A site that combines an exposed strand edge, hydrophobic side chains and charged groups asks a binder to satisfy backbone hydrogen bonds, cover nonpolar surface and accommodate charge all at once. Here it lies across the strands and a helix of a DUF2007 domain-containing protein from Gammaproteobacteria.

Target: MLKFYEARDSLEARQLLDALDAHRIEATVLGDFLGGAAGELPAINFPWVWLINNDDLAAAQDVLDGFLASRGSLPRKGPWVCRSCGAEVDAGFDICWQCGKARQ

Starting nanobody: QVQLVESGGGSVQAGGSLRLSCAASGYTYSLNMMGWFRQAPGKEREGVAALYTGSGSTYYADSVKGRFTVSLDNAKNTVYLQMNSLKPEDTALYYCAAGTVLDVDALSPKYYHYWGQGTQVTVSA

Modelled complex:
Amino acid sequence: MLKFYEARDSLEARQLLDALDAHRIEATVLGDFLGGAAGELPAINFPWVWLINNDDLAAAQDVLDGFLASRGSLPRKGPWVCRSCGAEVDAGFDICWQCGKARQ
Amino acid sequence: QVQLVESGGGSVQAGGSLRLSCAASGYTYSLNMMGWFRQAPGKEREGVAALYTGSGSTYYADSVKGRFTVSLDNAKNTVYLQMNSLKPEDTALYYCAAGTVLDVDALSPKYYHYWGQGTQVTVSA
Repeated sequence: MLKFYEARDSLEARQLLDALDAHRIEATVLGDFLGGAAGELPAINFPWVWLINNDDLAAAQDVLDGFLASRGSLPRKGPWVCRSCGAEVDAGFDICWQCGKARQ
Repeated sequence: QVQLVESGGGSVQAGGSLRLSCAASGYTYSLNMMGWFRQAPGKEREGVAALYTGSGSTYYADSVKGRFTVSLDNAKNTVYLQMNSLKPEDTALYYCAAGTVLDVDALSPKYYHYWGQGTQVTVSA
């Protein structure tokens, strides 16, 4: 197993897990569920997304690049136009389906 | 888009010193490892020095221990490599690299996703 990405919070960690799963990359969140489930523990350490198979690192990096490009966007918004390629992108997507660039 | 820009390379005589700089930009997430790699003609790229950006822990190839120092200026997102007592065998193209992973061999290039274009260091006898 490999410490792949230090997420900002549990939501980002779960979203990256979903993206990796969609690309059939096995991953899990470890870093302990210290603050996530109980709320009685010290301030949570940032959750880590772990790759189960170290050989998936290169593929996971590609997924991460697309994921991080989308996570730079402001709070949830309506449909948007990609500034890089001009594609119209549905509100439910933070990454342009045509070029892979994040919502700007 | 993460961008890594190296500077500070050049030519020196054996025994001399150089300081390499690597400015990192274009990211909104943690780059947990930053390091320096080098490649001489006909050789594989090898790890020289690296650090974990959070803890400040540093790692050095045996061939450079005591001569090279890696450091980080968090305010400028810049990593440095101070190279002292340079030898002709230090001649190489030096690359800055960054990765999101942690608790791995920080001197192994396979754990680094982002790379600079390199700066040449030449040490004459």

All structures and outcomes here come from computation, with no assay behind them. Numbering is sequential along each chain, and mutations are always in the binder. Each step modifies the parent, the best design so far.

## Step 1: Asn32, Tyr111, His113

Leucine goes in place of Asn32, aspartate in place of Tyr111 and asparagine in place of His113. The originals touch target Trp48, Leu57 and the Gln61/Asp65 pair, respectively. Versus the parent, this variant is predicted to be much the weaker binder. It yields no reliable pose to explain why.

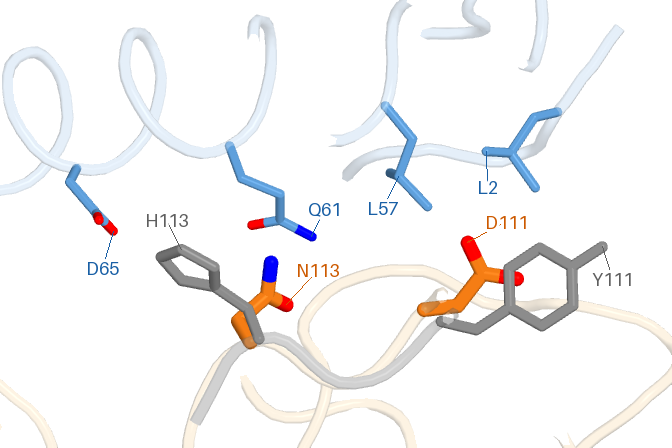
Asn113 and Asp111 overlaid on the parent's pose near target Leu57, Gln61 and Asp65, with old side chains gray, new ones orange and target residues blue. These views use one predicted model apiece and draw its polar contacts as dashes; a bond that most other predictions lack is treated as absent in the text.

## Step 2: Tyr111

Proline goes in place of Tyr111, which rests against target Leu57. Predicted binding appears greatly diminished. The pose is uncertain, but proline may both forfeit the aromatic contact and distort CDR3.

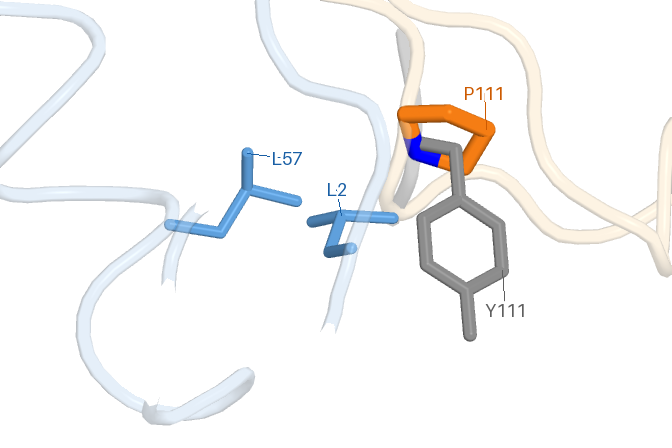
Pro111 overlaid on the parent's pose near target Leu2 and Leu57.

## Step 3: Tyr29, Asn32

CDR1 takes histidine in place of Tyr29, which touches target Tyr5 and Leu68, and serine in place of Asn32, which touches target Trp48. The variant is modelled as a better binder and becomes the parent. In a shifted pose, His29 meets target Arg8 and Ser32 only grazes Trp48, while binder Val101 and Tyr114 release target Lys3 and Asp65, respectively. These contacts do not explain the gain.

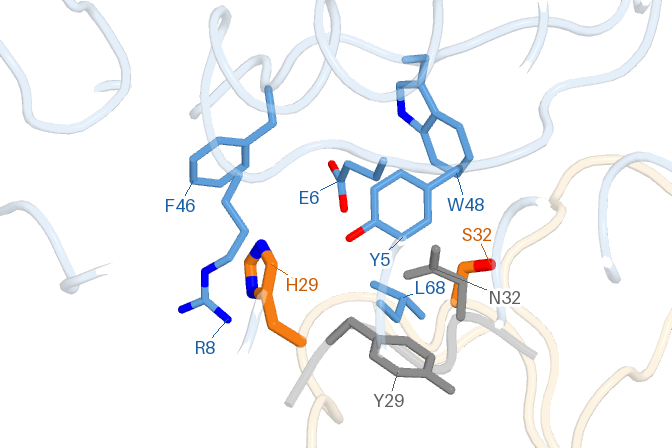
His29 and Ser32 with target Tyr5, Arg8, Trp48 and Leu68.

## Step 4: Tyr27

Aspartate goes in place of Tyr27, which brushes target Leu68, Arg71 and Gly72. Interaction is expected to be strongly disfavoured. No dependable pose emerges; a short carboxylate may be a poor neighbour for Leu68.

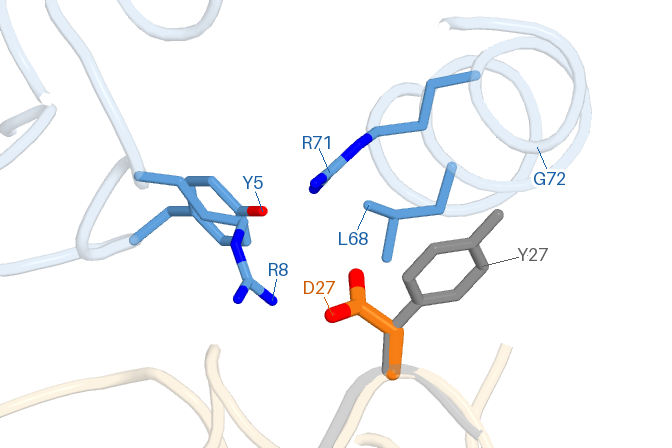
Asp27 overlaid on the parent's pose near target Leu68, Arg71 and Gly72.

## Step 5: Val101, Leu102, His113

CDR3 takes leucine in place of Val101, valine in place of Leu102 and tryptophan in place of His113. The originals contact target Phe4, Lys3/Trp48 and Gln61/Asp65, respectively. Versus the parent, the variant is predicted to bind far more weakly. It cannot be placed reliably, though tryptophan may fit poorly against that polar pair.

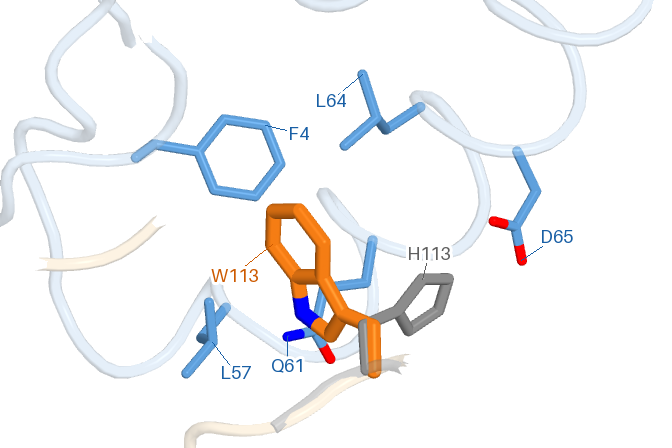
Trp113 overlaid on the parent's pose near target Gln61 and Asp65.

## Step 6: His113

Arginine goes in place of His113, which touches target Gln61 and hydrogen-bonds to Asp65. Modelled binding appears enhanced, and the mutation is kept. Arg113 retains Gln61 and forms salt bridges with target Asp62 and Asp65, so its broad, positive guanidinium group probably suits these acids, a helical turn apart. The pose shifts: binder His29 trades target Arg8 for Tyr5 and Leu68, binder Thr100 gains target Leu64, and binder Ser30 leaves Tyr5.

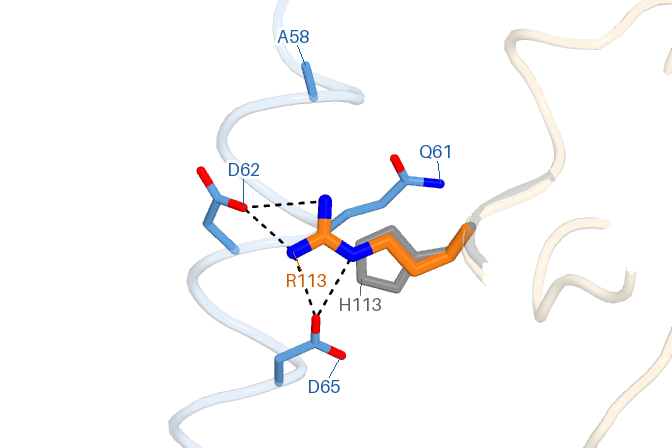
Arg113 with target Gln61, Asp62 and Asp65, the old binder overlaid on the new pose.

## Step 7: His29, Thr100, Lys110

Leucine goes in place of His29, valine in place of Thr100 and glutamate in place of Lys110. His29 touches target Tyr5 and Leu68, and Lys110 skims target Leu57 and Gln61. Thr100 hydrogen-bonds to the target's Phe4 backbone and touches its Tyr5 and Leu64. The variant is computed to be a far worse binder. Although the pose moves, positions 29 and 110 keep their partners, whereas Val100 retains only Leu64. The missing hydroxyl is a plausible cause, though not isolated here.

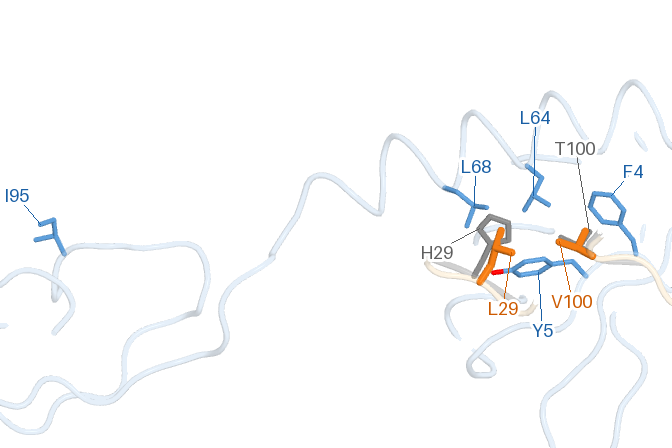
Val100 and Leu29 with target Phe4, Tyr5, Leu64 and Leu68.

## Step 8: Val101, Leu102, Asp103

Leucine goes in place of Val101, alanine in place of Leu102 and glutamate in place of Asp103. The originals contact target Phe4, Lys3/Trp48 and Lys3, respectively. Interaction is predicted to be favoured, and all three mutations carry forward.

Leu101 reaches target Leu57 as well as Phe4. Ala102 keeps both partners and the backbone hydrogen bond to Lys3, and Glu103 keeps the salt bridge while also lying against that lysine. As the pose shifts, binder Tyr27 settles on target Leu68 and Ala69 and binder Ser30 on target Tyr5, while His29 leaves Tyr5 and Leu68. Fuller hydrophobic coverage may help, but no single mutation can be credited.

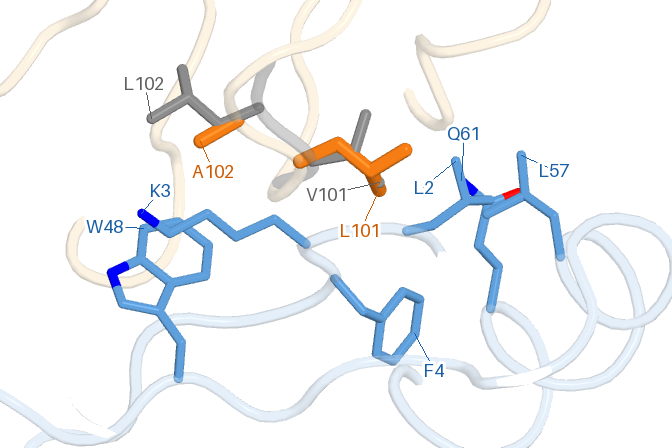
Leu101 and Ala102 with target Lys3, Phe4, Trp48 and Leu57.

## Step 9: Ser30, Tyr114

Glycine goes in place of Ser30, which touches target Tyr5, and arginine in place of Tyr114, which in this parent hydrogen-bonds to target Asp65. The variant is predicted to be much the weaker binder. Gly30 hardly reaches Tyr5 and binder Tyr27 loses target Ala69, although Arg114 forms a salt bridge with Asp65 and binder Gln1 and His29 gain hydrogen bonds. Looser CDR1 packing may outweigh these polar gains.

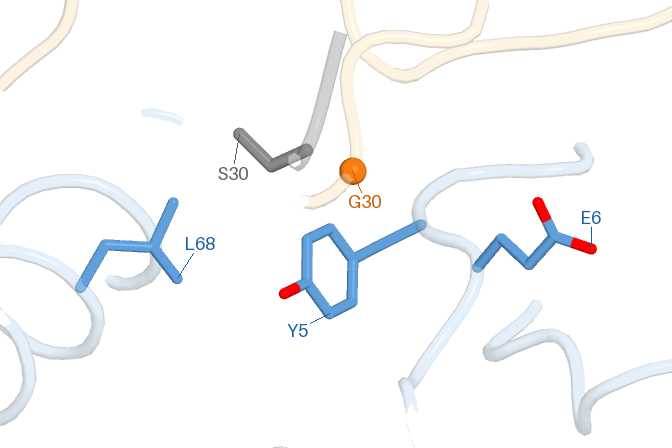
Gly30 with target Tyr5, Glu6 and Leu68.

## Step 10: Tyr27, Leu101

Arginine goes in place of Tyr27, which covers target Leu68, Ala69 and Gly72, and isoleucine in place of Leu101, which covers target Phe4 and Leu57. Computed binding appears sharply diminished. Ile101 keeps both partners. Arg27 loses Ala69 but gains a salt bridge to target Glu12 and a hydrogen bond to the Gly72 backbone. The contacts do not readily explain so large a drop.

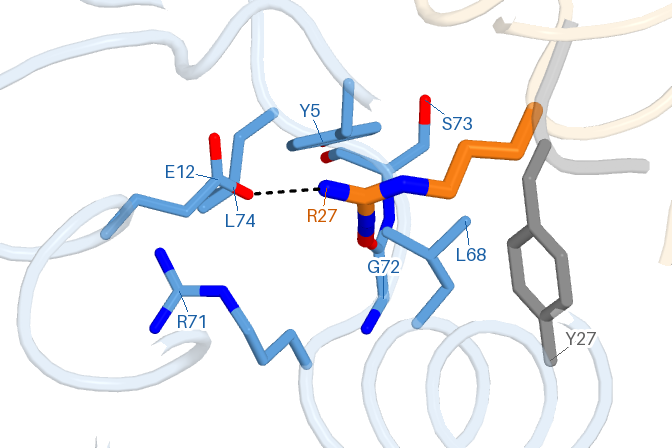
Arg27 with target Glu12, Leu68 and Gly72.

## Step 11: Thr100

Methionine goes in place of Thr100, which bonds to the target's Phe4 backbone and touches its Tyr5 and Leu64. The variant is modelled as a worse binder than the parent. Met100 lies against target Tyr5 and Leu68 without that hydrogen bond, and binder Tyr27 loses target Ala69. As with valine, the absent hydroxyl probably matters.

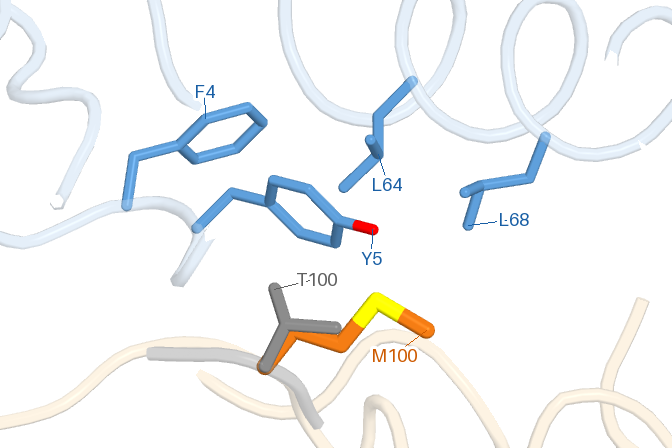
Met100 with target Phe4, Tyr5, Leu64 and Leu68, the old binder overlaid on the new pose.

## Step 12: Thr100, Tyr111, Arg113

Isoleucine goes in place of Thr100, alanine in place of Tyr111 and lysine in place of Arg113. The originals engage target Phe4/Tyr5/Leu64, Leu57 and Gln61/Asp62/Asp65, respectively. Interaction is expected to be heavily disfavoured. No trustworthy pose results, and losing the hydroxyl, ring or guanidinium could each contribute.

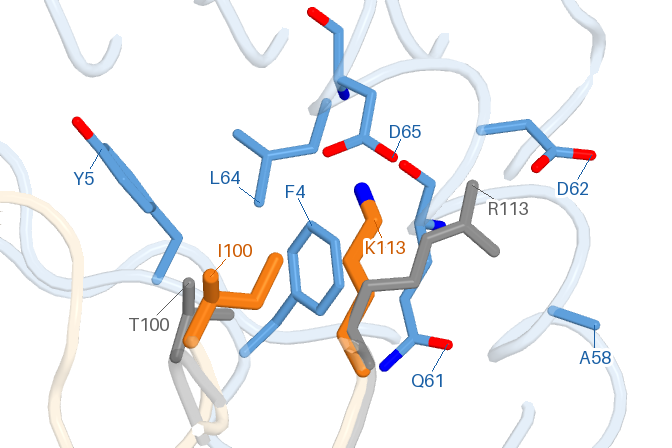
Ile100 and Lys113 overlaid on the parent's pose near target Phe4, Asp62 and Asp65.

## Step 13: Tyr27, Leu101

Isoleucine goes in place of Tyr27, which lies along the target helix at Leu68, and tryptophan in place of Leu101, which meets target Phe4 and Leu57. Versus the parent, far weaker binding is predicted. The pose is unresolved; tryptophan may be too bulky here.

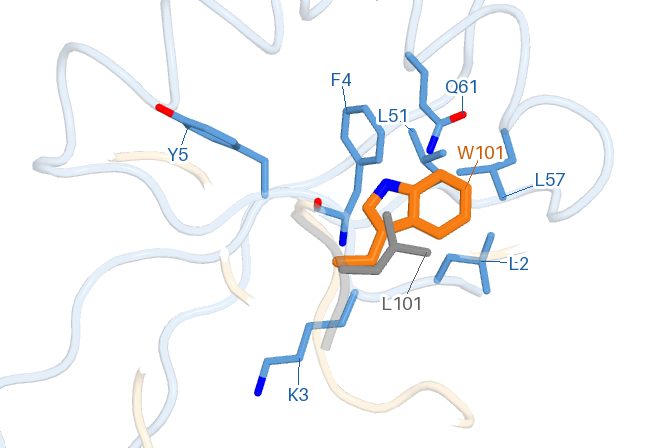
Trp101 overlaid on the parent's pose near target Phe4 and Leu57.

## Step 14: Leu101, Ala102

Alanine goes in place of Leu101, on target Phe4 and Leu57, and valine in place of Ala102, on target Lys3 and Trp48. Predicted binding appears diminished. Val102 keeps its partners, while Ala101 exchanges side-chain packing for a backbone hydrogen bond with Phe4. That bond and new contacts elsewhere, with target Leu2 and Arg8, seem not to compensate.

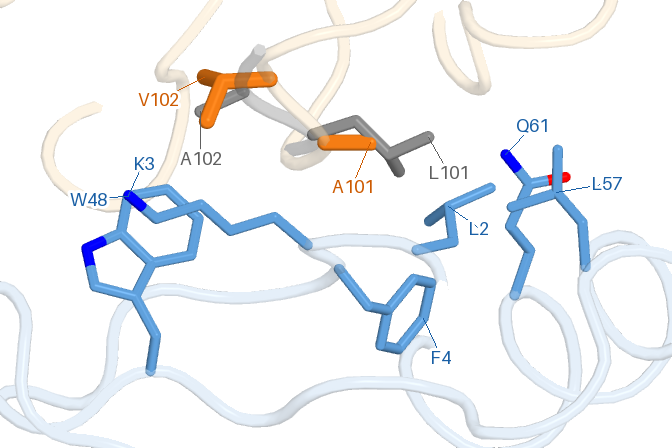
Ala101 and Val102 with target Lys3, Phe4, Trp48 and Leu57.

## Step 15: His29, Leu101, Glu103

Tyrosine goes in place of His29, glutamate in place of Leu101 and glutamine in place of Glu103. On the target, the originals respectively graze Arg8, cover Phe4 and Leu57, and pair with Lys3. The variant is computed to be a much worse binder. Its placement is uncertain, but putting charge on a hydrophobic patch and removing a salt bridge could both be costly.

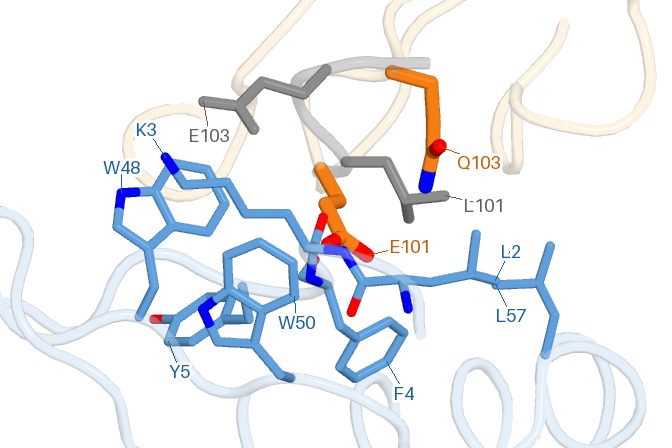
Glu101 and Gln103 overlaid on the parent's pose near target Lys3, Phe4 and Leu57.

## Step 16: Leu101, Arg113

Alanine goes in place of Leu101, on target Phe4 and Leu57, and lysine in place of Arg113, which bridges target Asp62 and Asp65. Interaction is predicted to be strongly disfavoured. Ala101 again makes only a backbone bond to Phe4, and Lys113 touches target Gln61 and Asp65 but forms a salt bridge only with Asp62. The drop exceeds that of step 14, suggesting that lysine adds a cost, although those variants also differ at position 102.

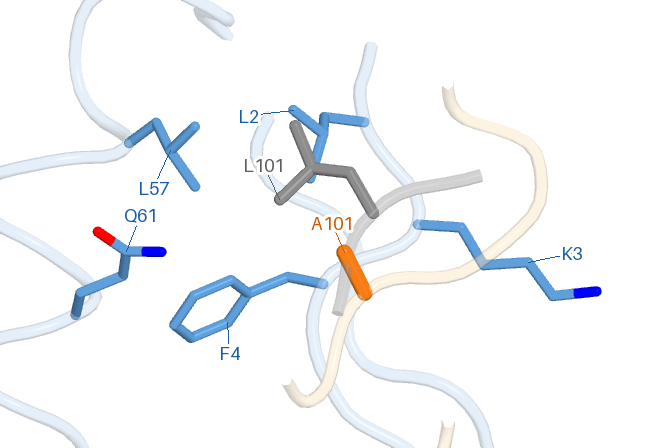
Ala101 with target Phe4 and Leu57.

## What the target wants

The best design comes from step 8 and carries His29, Ser32, Leu101, Ala102, Glu103 and Arg113. It is predicted to bind far better than the start, with moderate confidence in the modelled interface.

Final design: QVQLVESGGGSVQAGGSLRLSCAASGYTHSLSMMGWFRQAPGKEREGVAALYTGSGSTYYADSVKGRFTVSLDNAKNTVYLQMNSLKPEDTALYYCAAGTLAEVDALSPKYYRYWGQGTQVTVSA

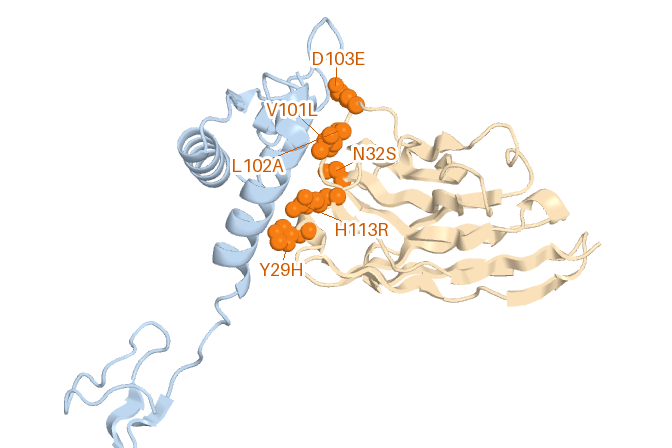
The final complex, with the target pale blue, the binder pale orange and side chains that differ from the start as orange spheres.

The predictions favour a CDR3 that follows the target's strand edge: a threonine hydroxyl at 100 for the Phe4 backbone, leucine at 101 for Phe4 and Leu57, a backbone bond to Lys3 from 102, where alanine suffices, and an acid at 103 for that lysine. Along the target helix, they favour tyrosine at 111 for Leu57 and at 27 for Leu68 and Ala69, and arginine at 113 for Asp62 and Asp65, the only gain traced to a single mutation. Binder Ser30 and Tyr114 complete the interface.

They disfavour aspartate at 27, proline at 111 and nonpolar replacements at 100. On evidence from combined mutations only, they also argue against tiny, bulky or charged residues at 101, lysine at 113, and trading the tyrosines at 27 or 114 for new salt bridges.